# A minibinder against a 4Fe-4S ferredoxin

The target is a 4Fe-4S ferredoxin from the TACK group.

Target sequence: MIASGKALLTQRIKVSRGEIHIIDERCKQCRLCIELCPKEVLQESEKVNEKGYHLPEVIEKPEEGKICVACGICEIACPEYAIWVKEKKKNHQNGEINGKSSSNR

Starting binder: QSYMDVIDEFVDDMDQVSPKLKKLFARVMKKRYGKMEKDGKMRMSAKELKKGLKRFKRAMQLPDIDPEKMMEKFVKVMAKAQ

Predicted complex (target, then binder):
């Protein structure tokens, strides 16, 4: 089914990727991050923290377009700041190579 | 810079969402972060909130994301959770 190695190459032209970080001890299982993620890369896991709360986990499925795009909605929605997103820095050739920098000085 | 200023700057800078939804977004966010500030617990700083909101704005420009529907869902879910 999956064409290994070539799927979704065109998606990376304008898409920033995000790295989701979870601070286990802060999570209180409010599920807001899961409900609000527009790319559906978060789900409730079987893992629990010391207070018995189920943690969110990151499950990406690039072939279905379920990838973190560093939108930060989960981070903003979490009342405990138990989840945050680090933007994977776009390289020189991502979507910012030419038009923007050359059109403005 | 206060949470309130950061939220106001974000909604003023949003041109992809109706004024009604921007007003509702500001209301739910100010309630959330005002409460967090008063609570004094481990919370996102105003600087971190500003950074997150810039990413939120950028994400709403992606072709597979409908800014109005995303904002509407965000406001509805956040209001219900409070």
């Amino acid at each position: 089914m999956i064409a290994s190695g070539k799927a979704l190459l065109t998606q990376r032209i304008k898409v920033s990727r995000g790295e989701i970080h979870i601070i286990d001890e802060r999570c209180k299982q409010c599920r807001l991050c899961i409900e609000l993620c527009p790319k559906e890369v978060l789900q409730e896991s079987e893992k629990v923290n010391e207070k018995g709360y189920h943690l969110p986990e990151v499950i990406e499925k690039p072939e279905e377009g379920k990838i973190c795009v560093a939108c930060g909605i989960c981070e903003i929605a979490c009342p405990e700041y138990a989840i945050w997103v680090k933007e994977k820095k776009k390289n020189h050739q991502n979507g910012e190579i030419n038009g923007k920098s050359s059109s403005n000085r | 810079q206060s949470y309130m200023d950061v939220i106001d700057e974000f909604v003023d800078d949003m041109d992809q969402v109706s004024p009604k939804l921007k007003k509702l977004f500001a209301r739910v966010m100010k309630k959330r972060y005002g409460k967090m500030e008063k609570d004094g617990k481990m919370r996102m700083s105003a600087k971190e909130l500003k950074k997150g909101l810039k990413r939120f704005k950028r994400a709403m420009q992606l072709p597979d994301i409908d800014p109005e529907k995303m904002m509407e869902k965000f406001v509805k879910v956040m209001a219900k959770a409070q």

All structures and binding outcomes here are computational predictions, untested by experiment.

## The central helices and their margins

The first variant, F56M+F74Y, ranks lower than the starting design. In the starting binder, F56 in helix 3 lies against target I73 and I76, while F74 in helix 4 touches both of these and L36. M56 keeps the backbone hydrogen bond to target C71 but loses I76, and Y74 retains only L36. Thinner coverage of this nonpolar patch may be the cause, though the changes cannot be judged separately.

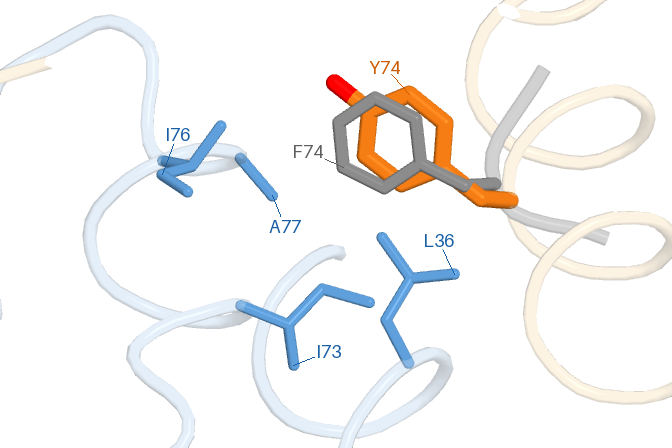
F74Y beside target L36, I73, I76 and A77, with the old side chain gray, the new one orange and target residues blue. The close-ups each come from a single predicted structure, whose polar contacts are dashed; the discussion ignores those that don't recur across predictions.

K69A, in helix 4, leaves predicted affinity essentially unchanged. Neither lysine nor alanine makes steady contact with the target, and the starting design remains the incumbent.

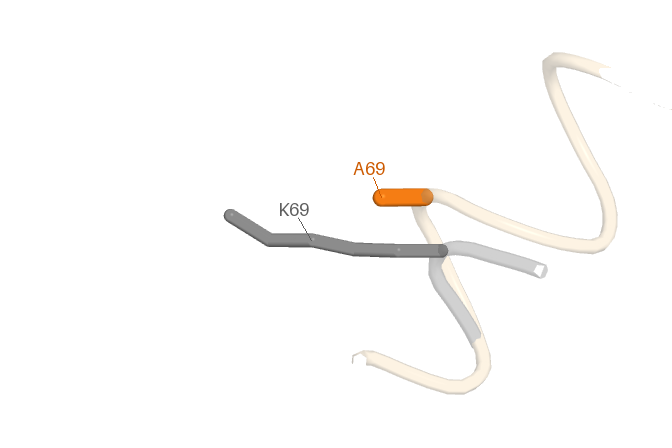
K69A, with no target residue near enough to be drawn.

With K41R, the ranking again holds level. The binder's loop lysine sits near target K28, a like charge, whereas arginine has no lasting partner. Any relief from repulsion appears too small to matter.

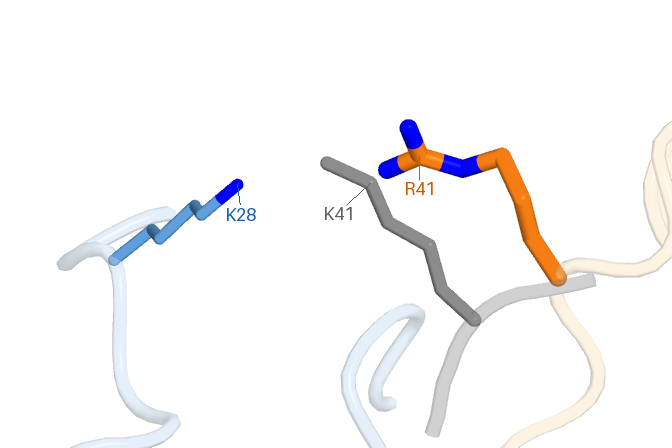
K41R near target K28.

M42Y+E48I ranks about even with the incumbent. Loop position 42 makes no steady contact in either form. In helix 3, E48 only grazes target E75 and Y81, and isoleucine settles against Y81, while binder V77 loses touch with target E35. The exchange brings no net benefit and is not kept.

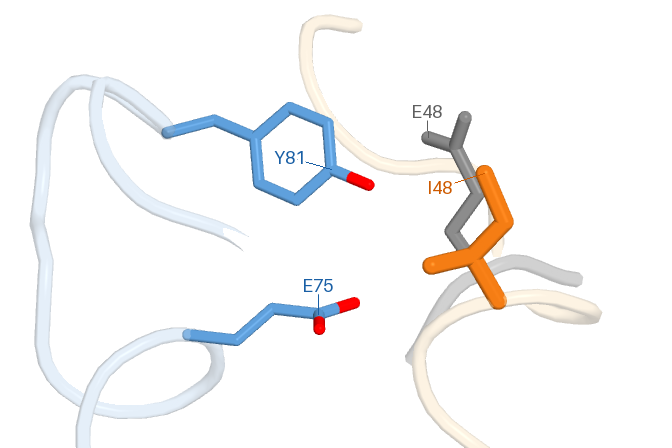
E48I with target E75 and Y81.

For F56M+K80R, predicted affinity is higher. M56 again gives up target I76 but holds I73 and the backbone bond to C71. In helix 4, K80 has no steady partner, whereas arginine forms a salt bridge with target E35. Its long side chain and broad charged tip suit an exposed carboxylate, so this bridge is a plausible source of the gain, although neither change is tested alone. Both pass into the new incumbent.

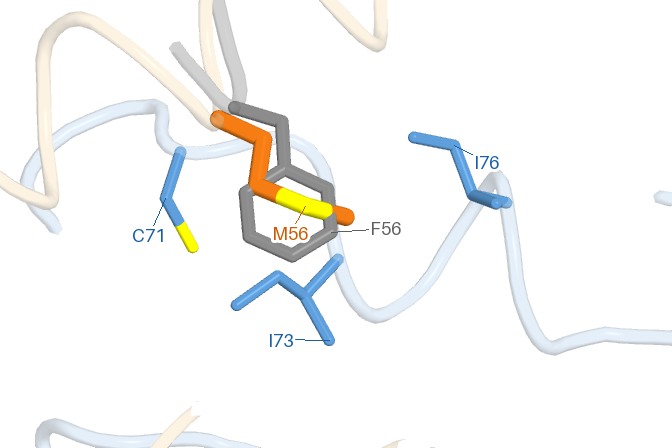
F56M with target C71, I73 and I76.

## Helix 3 and its neighbors

M56Q+D64G ranks lower. Glutamine reproduces methionine's contacts with target C71 and I73, but sets a polar amide against a hydrocarbon side chain. Glycine removes the salt bridge from binder D64 to target K39, and the adjacent binder I65 slips off target P38. Poorer chemistry at 56, a looser loop, or both could be responsible.

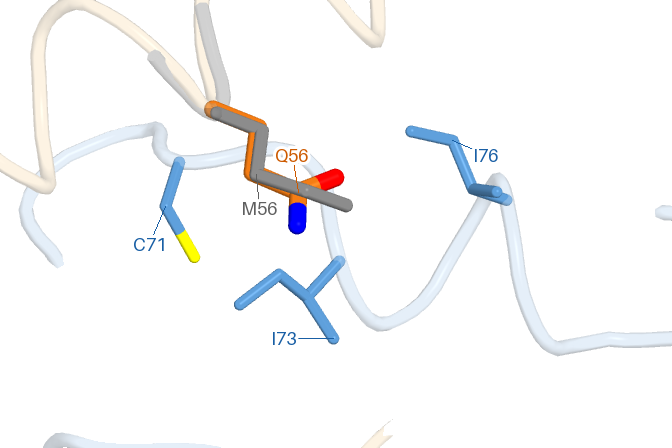
M56Q with target C71, I73 and I76.

R58K makes no appreciable difference to the ranking. Lysine preserves this helix 3 position's salt bridge to target E87 and adds a hydrogen bond to S16, while binder R55 loses its bond to the backbone of target V85. Either positive side chain seems to serve, and arginine stays.

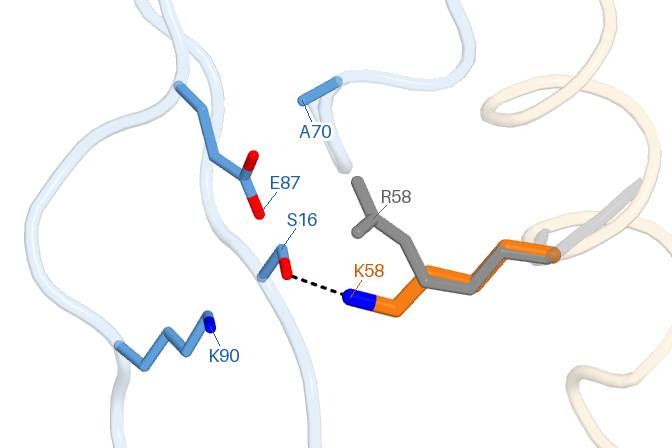
R58K among target S16, A70, E87 and K90.

Predicted affinity is lower with A59R+I65Y. Binder A59, in helix 3, rests on target C71, and arginine extends that contact to V69. In the following loop, tyrosine touches target P38 just as isoleucine does. The contacts do not explain the decline.

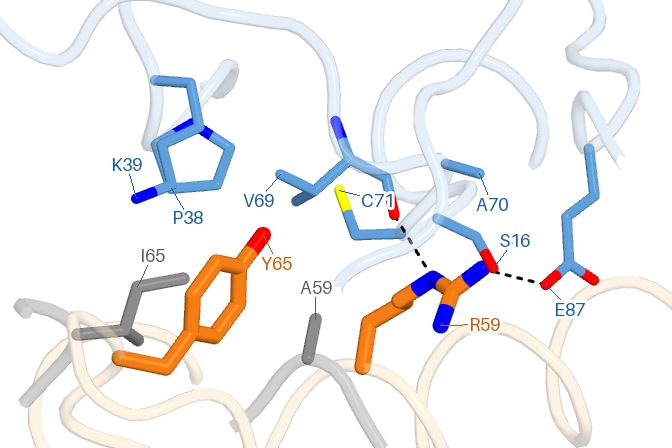
A59R+I65Y with target residues including P38, K39, V69 and C71.

The helix 4 change M78Q also ranks lower. Methionine lies against target L36 and A77, and glutamine exchanges that packing for a hydrogen bond to the A77 backbone. Binder A81 also leaves target L32, and binder R43 leaves target E80. Although binder R32 gains bonds to target C78 and Y81, the added polar contacts apparently fail to repay the lost packing.

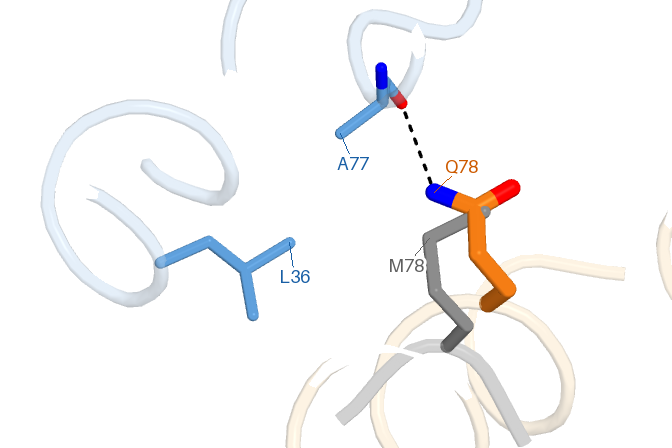
M78Q with target L36 and A77.

G52N ranks higher. Glycine, in helix 3, has no side chain and scarcely reaches target C71, E75 and I76. Asparagine fits against E75 and I76 and hydrogen-bonds to E75, so it probably helps by filling a gap with a group suited to a partly charged surface. Binder R55 gains a salt bridge to target E87, while binder L49 and R43 lose their packing against target I76 and E80, respectively. N52 joins M56 and R80 in the incumbent.

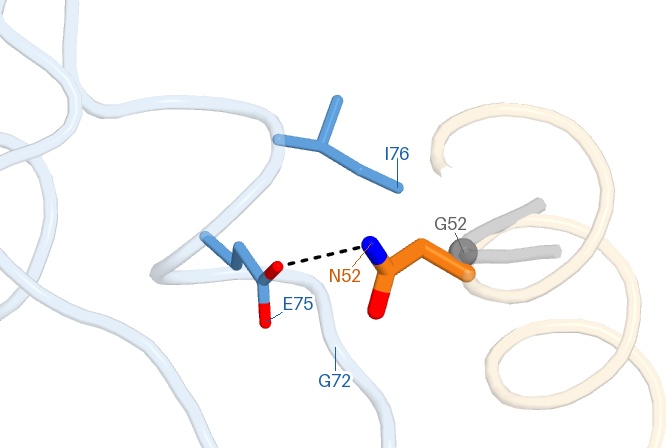
G52N with target G72, E75 and I76.

## Helix 2 and the loops

Y33F neither raises nor lowers predicted affinity noticeably. The tyrosine, in helix 2, hydrogen-bonds to the backbone of target I76. Phenylalanine lacks the hydroxyl and leans on I76 instead, and binder L49 regains contact with the same residue. Packing seems able to substitute for the bond.

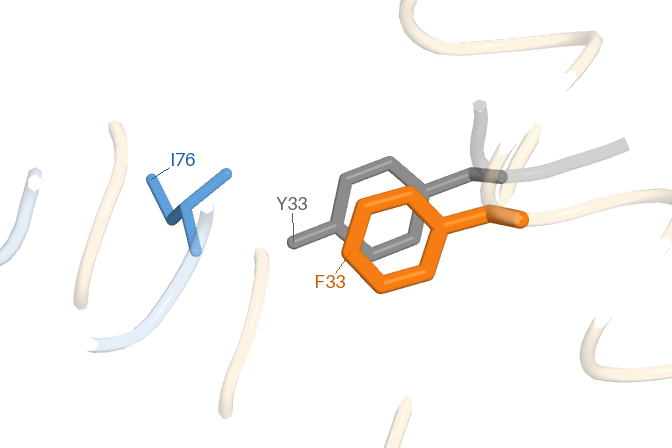
Y33F beside target I76.

The pair Y33F+A81S likewise ranks level with the incumbent. F33 makes the same trade at target I76, and serine, near the end of helix 4, touches target L32 as alanine does. A small polar group appears tolerable at this margin, but neither change is adopted.

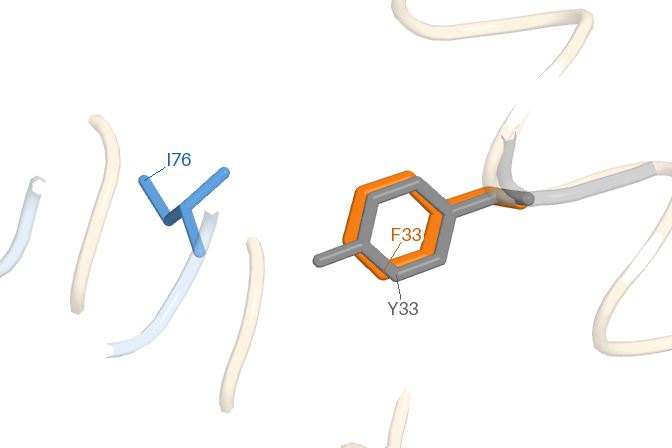
Y33F, from the paired variant, beside target I76.

R43Y+A59V leaves the ranking much as it is. The binder's loop residue R43 touches target Y81 but sits near the like charge of R26. Tyrosine removes that repulsion and contacts target R26, E80 and Y81, while V59 reaches target V69 as well as C71. These gains may be canceled elsewhere, since binder N52, L62 and M70 lose their packing against target E75, V69 and P38, respectively.

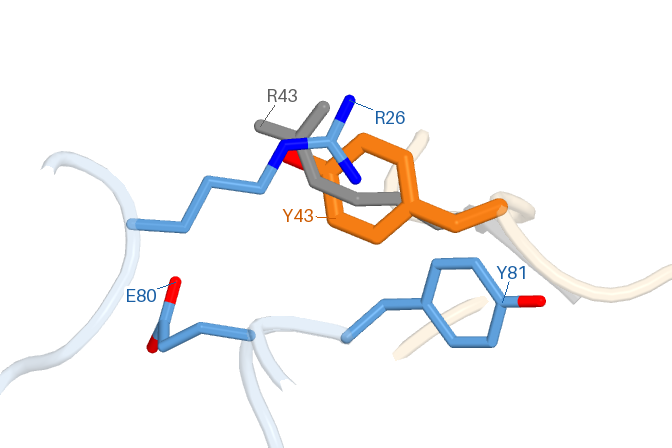
R43Y with target R26, E80 and Y81.

On its own, I65Y gives lower predicted affinity. Tyrosine keeps isoleucine's contact with target P38 and adds K39. Binder R43 and R55 gain salt bridges to target E80 and E75, though R55 leaves target A70. The contacts offer no clear cause, but both variants carrying Y65 rank lower, suggesting that this loop site suits a compact aliphatic residue better than a large ring.

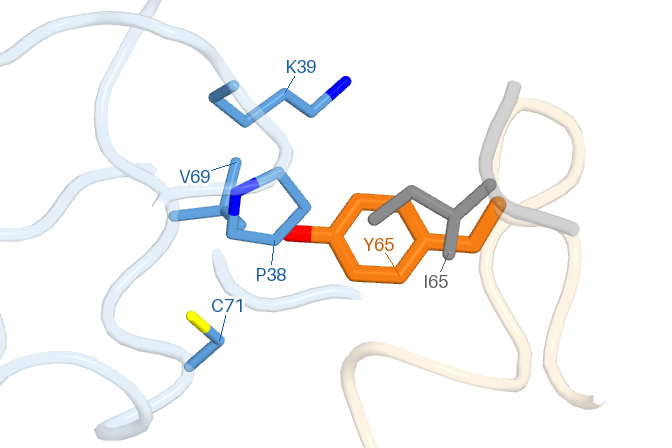
I65Y with target P38, K39, V69 and C71.

## Around target I73 and V69

F74Y+R80F ranks far lower. This time Y74 retains phenylalanine's contacts with target L36, I73 and I76 and adds A77. F80 cannot replace arginine's salt bridge to target E35 and finds no steady partner, and binder R32 trades its bond to the target A77 backbone for one to Y81. The lost bridge and a hydroxyl brought into a nonpolar patch may both contribute.

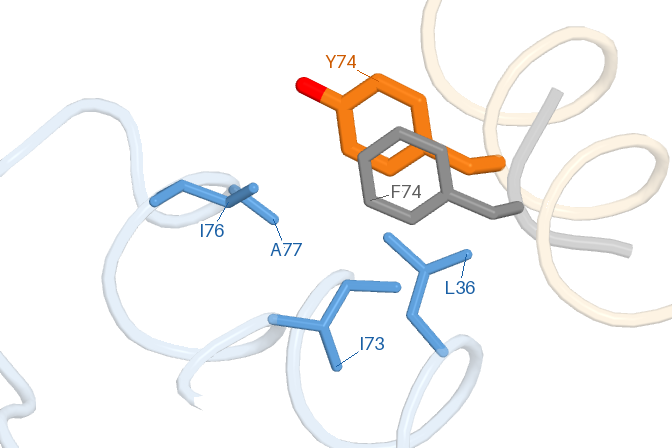
F74Y with target L36, I73, I76 and A77.

Predicted affinity is lower for F74Q alone. Glutamine still touches target L36 and I73 but misses I76, and nearby binder M78 comes away from target L36 and A77. Binder R58 also ends up near the like charge of target K90. Together with the tyrosine variants, this suggests that position 74 needs a large, wholly nonpolar side chain.

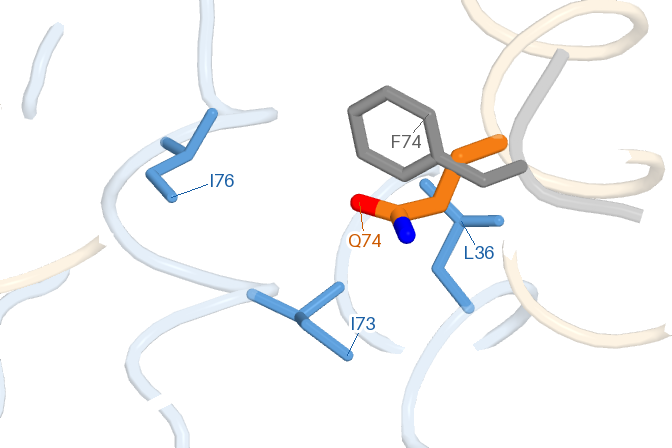
F74Q with target L36, I73 and I76.

With L62E, the design ranks about the same. The binder's loop leucine lies against target V15 and V69, whereas glutamate forms a salt bridge with target R17. The site seems to accept either kind of interaction, and the incumbent keeps leucine.

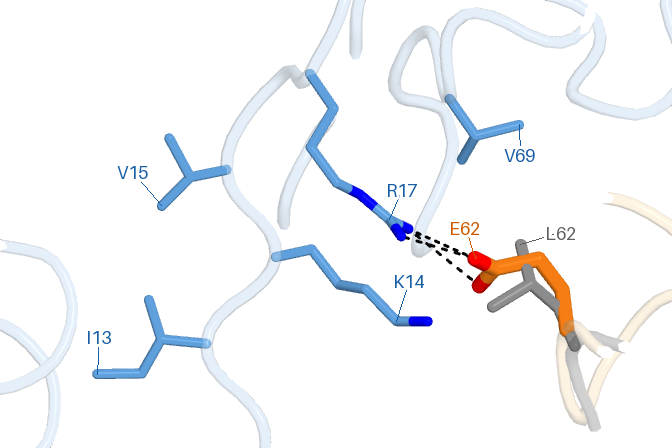
L62E among target I13, K14, V15, R17 and V69.

M56D brings a large drop in predicted affinity. Aspartate loses methionine's contact with target I73 and the backbone bond to C71, touching I76 instead. The whole binder shifts: its R32 and Y33 lose their bonds to the backbone of target A77 and I76, and R32 turns to target E75. A short, charged side chain is costly to bury against nonpolar residues, which probably drives the rearrangement.

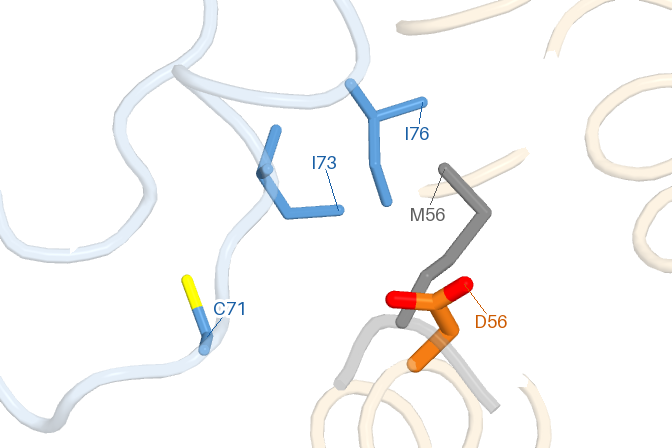
M56D with target C71, I73 and I76.

## The interface as a whole

The best design carries G52N+F56M+K80R. It ranks far higher than the starting binder, and its interface is predicted with confidence.

Final binder: QSYMDVIDEFVDDMDQVSPKLKKLFARVMKKRYGKMEKDGKMRMSAKELKKNLKRMKRAMQLPDIDPEKMMEKFVKVMARAQ

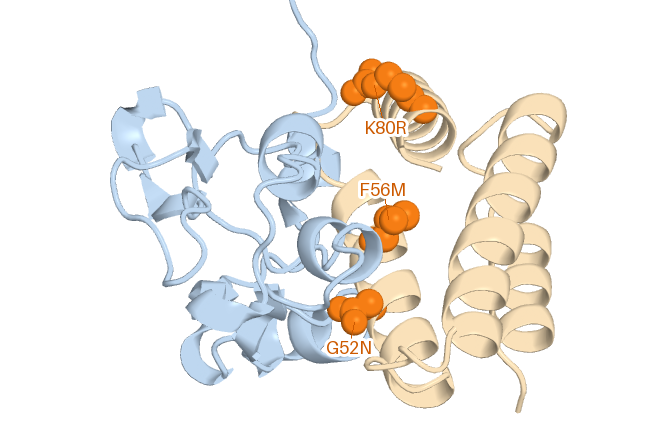
The final complex, with the target pale blue, the binder pale orange and side chains that differ from the start as orange spheres.

The predictions favor a binder that covers target L36, I73, I76 and A77 with nonpolar side chains: phenylalanine at binder position 74, and methionine at 56 and 78. Position 56 also holds a backbone hydrogen bond to target C71. Beside this core, asparagine at 52 supplies both packing and a hydrogen bond to target E75.

Around the rim, the favored design pairs opposite charges: binder R80 with target E35, binder R55 and R58 with target E87, and binder D64 with target K39. The value of R80 and D64 is inferred only from paired changes. Lysine serves about as well at 58, and binder positions 33, 41, 62 and 69 tolerate the substitutions tried.

The predictions argue against aspartate at 56, glutamine at 74 or 78, and tyrosine at 65. Glutamine at 56 and tyrosine at 74 are also suspect, though neither is tested alone. On this target, added contacts are no guarantee of higher predicted affinity, and polar groups appear most useful when they meet a partner while leaving the nonpolar core covered.